# Designing a minibinder against human matrilysin

The target is human matrilysin: YSLFPNSPKWTSKVVTYRIVSYTRDLPHITVDRLVSKALNMWGKEIPLHFRKVVWGTADIMIGFARGAHGDSYPFDGPGNTLAHAFAPGTGLGGDAHFDEDERWTDGSSLGINFLYAATHELGHSLGMGHSSDPNAVMYPTYGNGDPQNFKLSQDDIKGIQKLYGKRSNSRKK

The starting binder is: LSPRERRNLIRYARHRIEEARRNGEPLDLGAFHDELAEAAKADDLAIDRVMHRFFPGIAFFRRPR

Predicted structure:
């Protein structure tokens, strides 16, 4: 695994997130469910809690966009870049952006599996860099495993626990 | 990639990024990644390390080349 330079991380025990825009490819409730599921894949390994907000500014702002979208990193359309995410911090920090020009799926059709991509991007939002382990979710490219049947690798777990420590036996509701 | 090839890739990437800044335009990151992939013989990890060096607060998730 790797971490961003200087190992930025969220210092609060509760990290807020907001889905600010949606893809045309999936029902809104499906996107909501898959984002929650992706955060829970990380959250069960560390002592952080995630709270969804539906207005205002959250720590992690999640959205779908195409081309130029208000940051310095425009998307290239239906090309090689699927998404990008920012390391923990203020402003754009922690934010995850998915290219609307890609075909996003829940696994019921051809396209990029959104749960897999969201799990990868939200790893960045929590402070994970890329991994050189082809079995890791944090590997830089999509398609090295089965995106419809995946879990965090030991490399992914080791990295996120290096940042935040292990979760205790109790969990906040 | 060899250490020499990595240094050459970094030098090339720096030049392209500085050129884009002078022109006041963001790089087309798809095209830029493809340029790096040509120079790096599709070594995705070498390319990822270059992208992380020049864009250290953001990460890009991509299709394999």
């Amino acid at each position: 695994y790797s971490l961003f330079p200087n190992s930025p991380k969220w210092t609060s025990k509760v990290v807020t997130y907001r889905i600010v825009s949606y893809t045309r490819d999936l029902p809104h409730i499906t996107v909501d469910r898959l984002v929650s599921k992706a955060l829970n894949m990380w959250g069960k390994e560390i002592p952080l809690h995630f709270r969804k907000v539906v207005w205002g500014t959250a720590d992690i702002m999640i959205g779908f966009a195409r081309g130029a979208h208000g940051d310095s990193y425009p998307f290239d359309g239906p090309g090689n870049t699927l998404a990008h995410a920012f390391a923990p911090g203020t402003g754009l920090g922690g934010d995850a952006h998915f290219d609307e020009d890609e075909r996003w799926t829940d696994g019921s059709s051809l396209g990029i599996n959104f749960l897999y991509a969201a799990t990868h991007e939200l790893g960045h939002s929590l402070g994970m860099g890329h991994s050189s382990d082809p079995n890791a979710v944090m590997y830089p490219t999509y398609g090295n495993g089965d995106p419809q049947n995946f879990k965090l690798s030991q490399d992914d777990i080791k990295g996120i626990q290096k940042l935040y420590g292990k979760r205790s036996n109790s969990r906040k509701k | 990639l060899s250490p020499r090839e990595r240094r050459n890739l970094i030098r090339y990437a720096r030049h392209r990024i500085e050129e884009a800044r002078r022109n006041g335009e963001p790089l087309d990151l798809g095209a830029f990644h493809d340029e790096l992939a040509e120079a790096a013989k599709a070594d995705d990890l070498a390319i990822d390390r270059v992208m992380h060096r020049f864009f250290p607060g953001i990460a890009f998730f991509r299709r394999p080349r």

All structures and binding outcomes described here come from computation, and none has been measured.

## The binder strand and its neighbours

Trial 1 makes G30->H, H52->F, P56->W and F61->S, and predicted binding is reduced. The variant has no reliable placement on the target. Binder F61 originally nestles among target L82, Y116, A117, H120 and P140 to Y142. Serine would leave that pocket largely empty, a plausible cause, though four mutations share the blame.

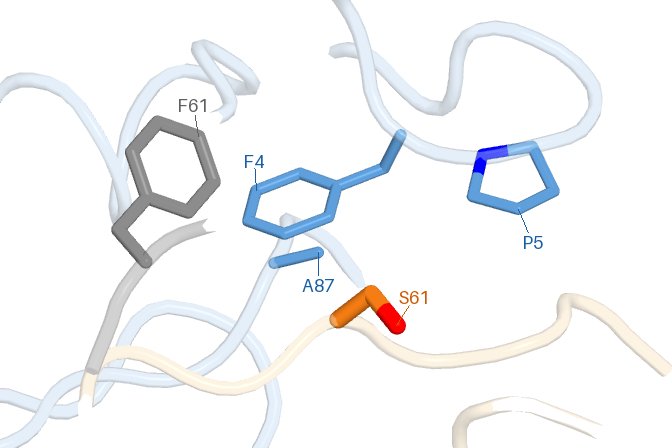
F61->S with the old binder laid onto the new pose, showing the old side chain in gray, the new in orange and target F4, P5 and A87 in blue. The close-ups each come from a single predicted structure, whose polar contacts are dashed; some don't hold up in repeat predictions, and the text doesn't count them.

Trial 2 combines A59->Q, F61->W, R63->V and P64->Y, and comes out behind in the prediction. Its docking is uncertain, but tryptophan may be too bulky for the pocket, and valine cannot keep binder R63's salt bridge to target E102.

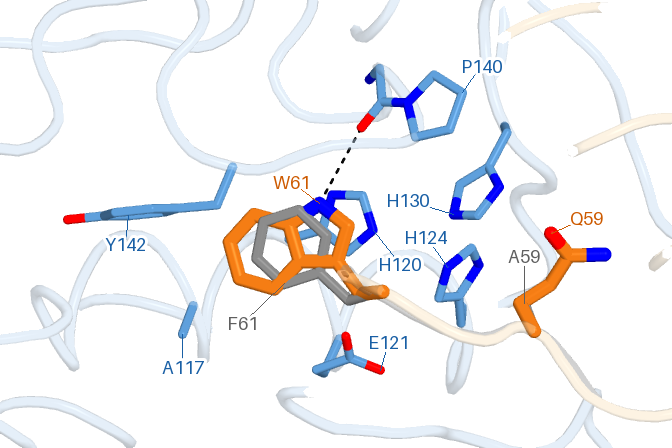
F61->W and A59->Q among target A117, H120, H124 and Y142.

Trial 3, with L29->I, D34->P, P56->I and R63->T, is disfavored by the calculation. No dependable complex emerges. Threonine also forfeits the salt bridge, while proline could distort the second helix where binder D34 hydrogen-bonds to target N80.

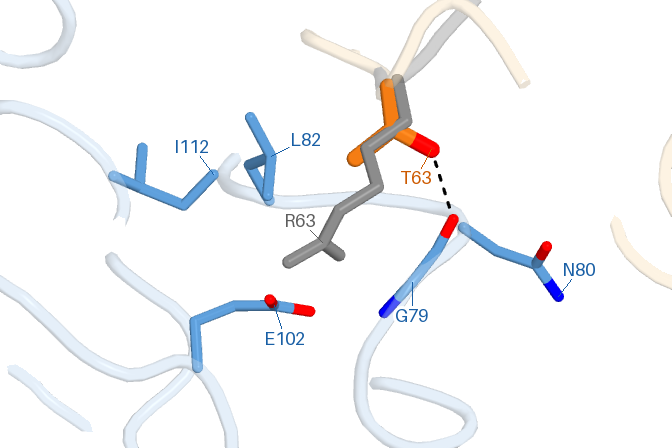
R63->T near target N80, L82 and E102.

Trial 4 makes A59->D alone, and predicted binding is improved. This strand residue keeps its backbone hydrogen bond to target A85 and its packing against F4 and H124, and now also reaches target H130. A small polar side chain probably suits these histidines better than a methyl group. This becomes the best design so far.

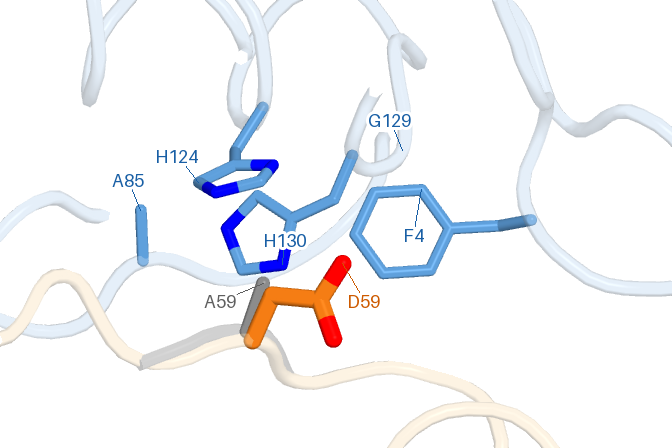
A59->D beside target F4, A85, H124 and H130.

Trial 5 adds L9->F, D48->S, G57->N and D59->S, and the result is expected to be a weaker binder. Both replaced aspartates contact target H130 in the best design so far. Shortening them together may loosen that site, though the new geometry is too uncertain to tell.

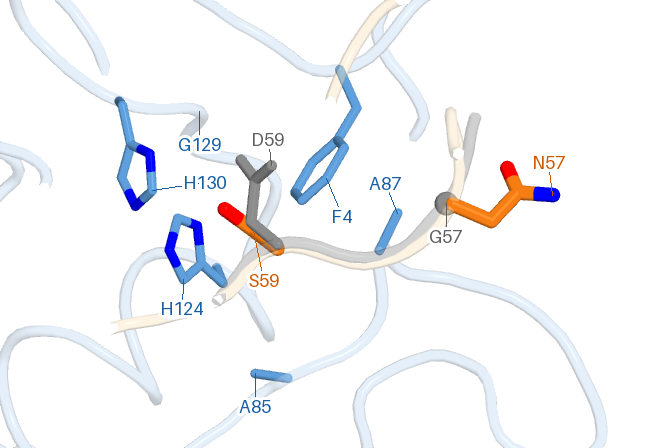
D59->S and G57->N near target A85, A87, H124 and H130.

Trial 6 tries I10->E, D48->S, I58->V and D59->S, and falls far behind in the prediction. Besides changing the same aspartates, it trims binder I58, which lies against target Y73, H84 and F86. Binder I10 has no lasting target contact, so a charge there might instead disturb the fold. No trustworthy pose is available to separate these effects.

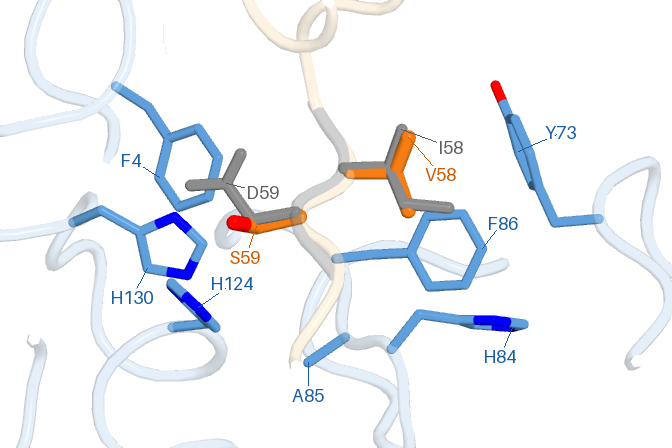
D59->S and I58->V with target Y73, H84, F86 and H124.

Trial 7 makes P64->A, and predicted binding is essentially unchanged. Proline rests against target T141, whereas alanine only grazes T141 and Y142, and binder R63 loses its packing with target L82. The proline ring seems dispensable, but the mutation is not kept.

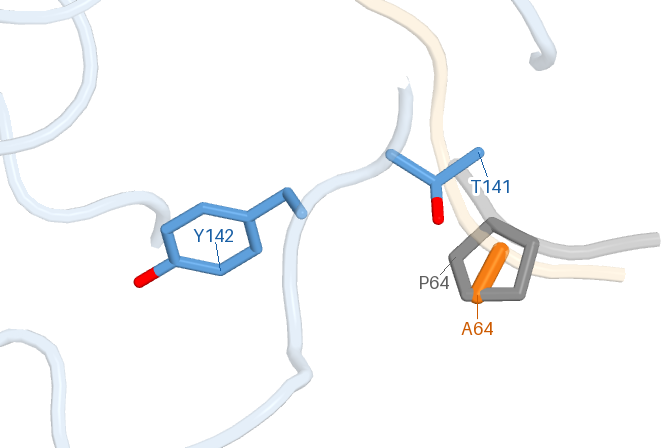
P64->A beside target T141 and Y142.

Trial 8 brings together H52->Q, G57->N, I58->V and D59->S, and comes out slightly ahead in the prediction. Binder Q52 gives up histidine's packing with target F4 and P5. Binder N57 keeps the backbone bond to target A87, V58 covers the same aromatic patch as isoleucine, and S59 stays against target F4 and H124 but leaves H130. Meanwhile binder D48 gains packing against target H130 and P140, which may compensate. No single mutation can be credited, and all four are carried forward.

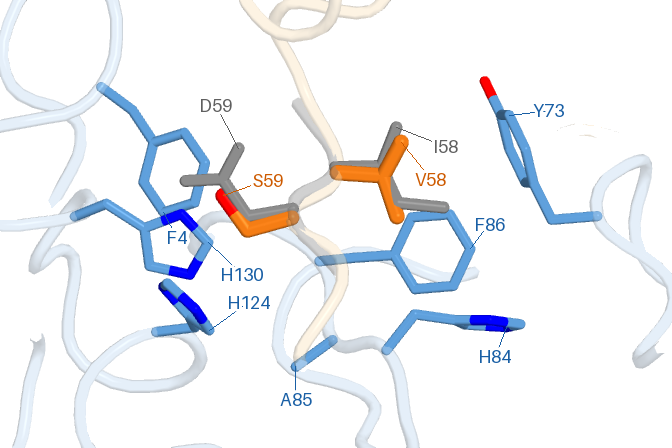
D59->S and I58->V against target F4, Y73, H84, F86 and H124.

## The helices and the ends of the strand

Trial 9 introduces N23->R, A42->I, D48->S and P64->A, and is strongly disfavored by the calculation. Binder N23 and A42 make no persistent target contact, while D48 meets target H130 and P140. With no credible new pose, the contacts do not explain so large a loss.

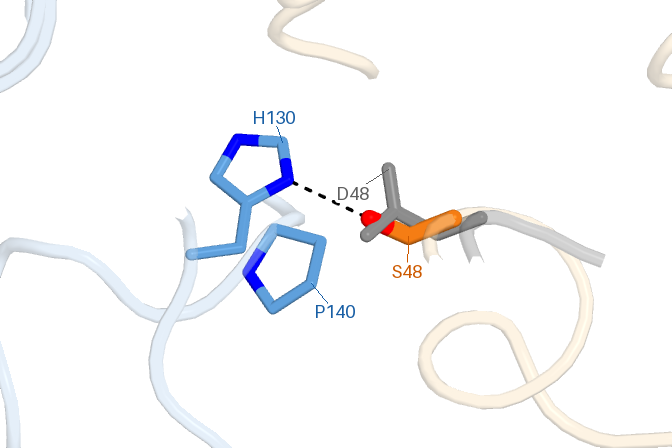
D48->S beside target H130 and P140.

Trial 10 makes R49->L, P56->I, N57->I and R62->Y, and predicted binding is greatly reduced. Binder R62 normally hydrogen-bonds to target T81 and pairs its backbone with target P140 and Y142. A rigid aromatic ring may fit poorly there, although the variant cannot be placed with confidence.

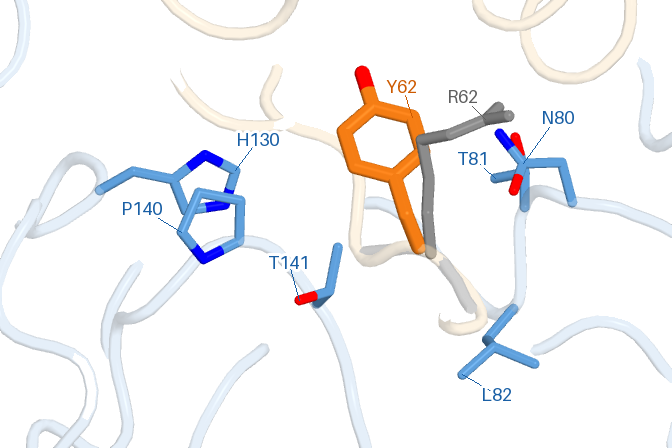
R62->Y among target N80, T81, P140 and T141.

Trial 11, carrying D48->Y, N57->L, V58->W and F60->T, is expected to be a much weaker binder. Its position is again unresolved. Binder V58 and F60 share the surface formed by target Y73 and H84, so tryptophan might crowd one part while threonine uncovers another.

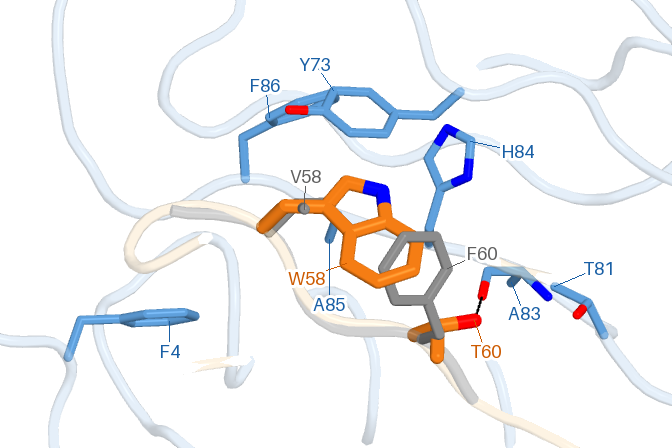
F60->T and V58->W near target Y73, H84 and F86.

Trial 12 applies G30->D, D34->A, E35->S and P64->A, and is predicted to be about neutral. Binder position 34 loses its hydrogen bond to target N80, and binder L29 leaves target Y73. In the first helix, however, binder R4 now bonds to the backbone of target D76 and P78, and binder E5 to target N80. The exchange appears roughly even, and the trial 8 design stays.

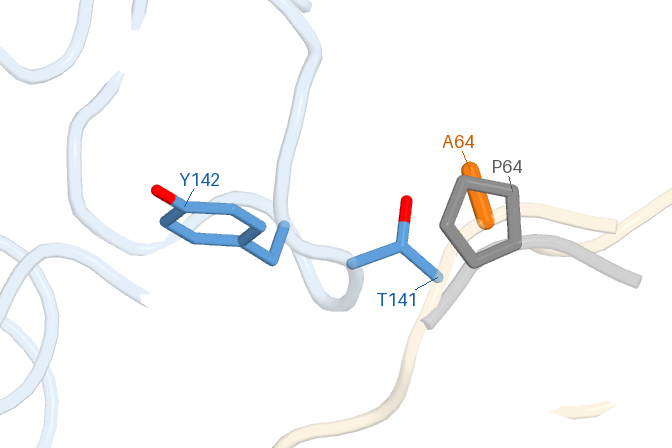
P64->A next to target T141 and Y142.

Trial 13 makes D34->A, Q52->H, V58->I and S59->D, and slips slightly behind in the prediction. Binder H52 regains target F4 and P5, and binder D59 regains target H130. Against that, binder D48 stops packing against that histidine, and A34 cannot hydrogen-bond to target N80. The small loss is consistent with undoing most of trial 8.

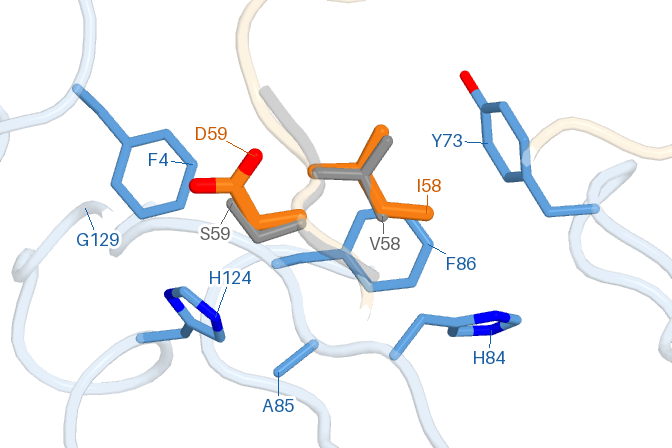
S59->D and V58->I with target F4, Y73, F86 and H124.

Trial 14 isolates D48->S, which is predicted to be deleterious. In the third helix, serine retains the hydrogen bond to target H130 and the contact with P140, but no longer packs against the histidine. Farther away, binder R62 and R63 lose contacts with target N80 and G79, respectively. Aspartate's extra reach may help, at least in this background.

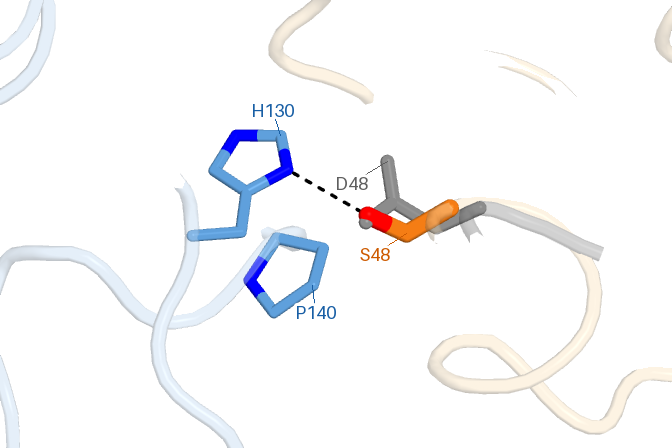
D48->S with target H130 and P140.

Trial 15 combines G30->D, A42->V, N57->D and P64->A, and predicted binding is slightly reduced. Binder D30 gains hydrogen bonds to target N80 and T81 but brings its negative charge close to target D76, where repulsion may offset the gain. Binder D57 preserves the backbone bond to target A87.

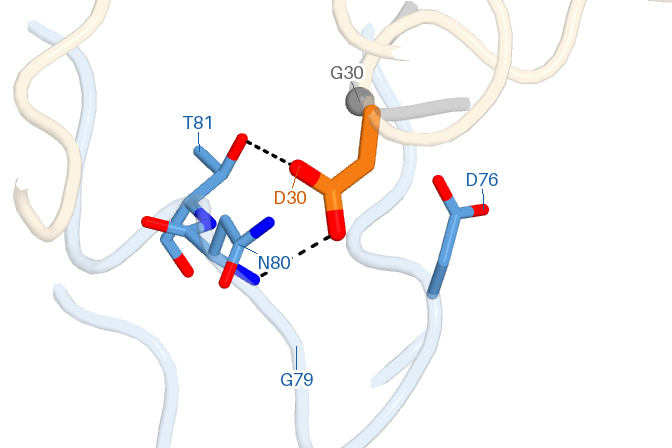
G30->D beside target D76, G79, N80 and T81.

Trial 16 tests A42->I alone, and the calculation disfavors it. Neither side chain has a stable target contact, yet binder D34, on the same helix, loses its bond to target N80 and approaches the like-charged target D76. The larger, branched residue may shift the helix, which could also have contributed in trial 9.

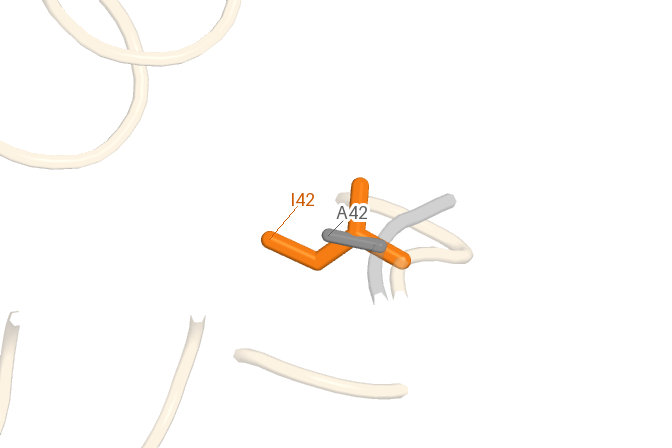
A42->I, with no target residue close enough to be drawn.

## The helices along the target loop from Y73 to T81

Trial 17 makes L9->F, N23->R, D48->S and P64->A, and comes out ahead in the prediction. Binder A64 now forms a backbone hydrogen bond with target Y142, and binder S48 still bonds to target H130. Binder F9 only brushes target T81, and R23 stays off the interface.

The first helix nevertheless engages: binder E5 bonds to target T81, and binder N8 to the backbone of target P74. Binder L29 and D34 release target Y73 and N80, and binder D28 escapes the charge of target D76. Since D48->S alone is unfavorable and P64->A alone neutral, their effects appear to depend on context. Trial 9 differs only in carrying A42->I instead of L9->F, which suggests that helix packing matters. All four mutations are kept.

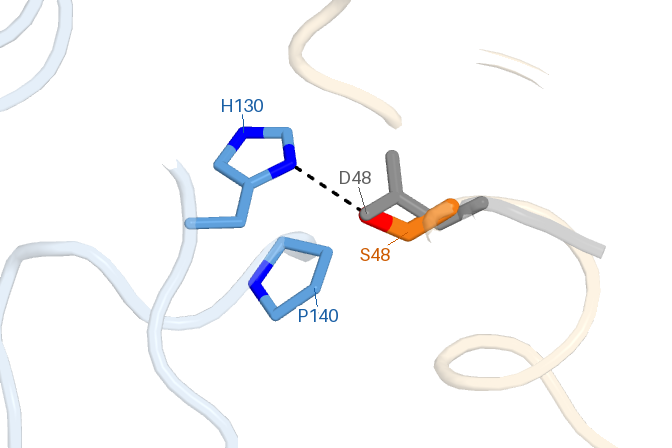
D48->S next to target H130 and P140.

Trial 18 applies F9->L, S48->D, V58->I and S59->A, and predicted binding is reduced. Alanine cannot make the hydrogen bonds that binder S59 now forms with target H124 and H130. Binder E5 and N8 also lose their contacts, and binder D28 returns near target D76. Either change could outweigh the packing that binder D48 recovers against target H130.

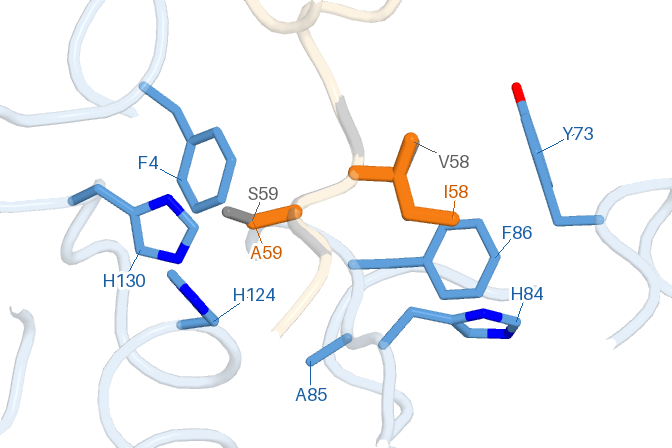
S59->A and V58->I among target Y73, H84, F86, H124 and H130.

## What matrilysin wants from a binder

The overall best design comes from trial 17 and is predicted to bind far better than the start, with moderate confidence in its interface: LSPRERRNFIRYARHRIEEARRRGEPLDLGAFHDELAEAAKADDLAISRVMQRFFPNVSFFRRAR

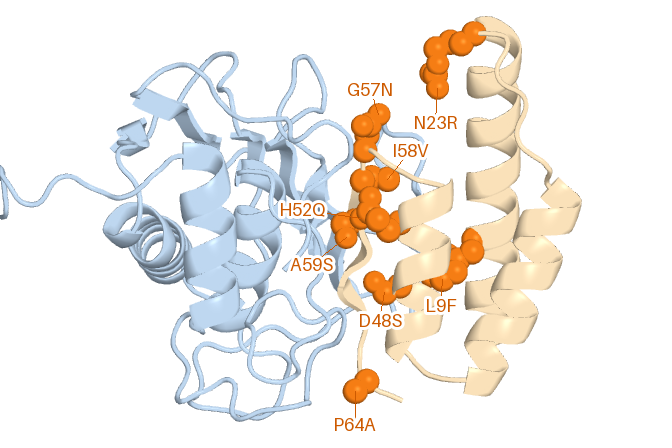
The whole final complex, with the target pale blue, the binder pale orange and side chains that differ from the start as orange spheres.

The predictions favor an extended binder segment, positions 57 to 64, whose backbone pairs with target N80, L82, A83, A85, A87, P140 and Y142. Along it, they favor a modest aliphatic residue at 58 and phenylalanine at 60 against target Y73 and H84, and a small polar residue at 59 beside target H124 and H130. Phenylalanine at 61 fills the pocket, followed by arginines at 62 and 63, the latter pairing with target E102. Of these preferences, only aspartate over alanine at 59 is tested alone.

Around that segment, the calculation favors polar first-helix contacts with the target loop from P74 to T81, and a hydrogen-bonding residue at binder 48 facing target H130, with aspartate or serine preferred according to context. It argues against isoleucine at binder 42 and, more tentatively, against drastic size changes along the strand, loss of either arginine, and acidic side chains near target D76.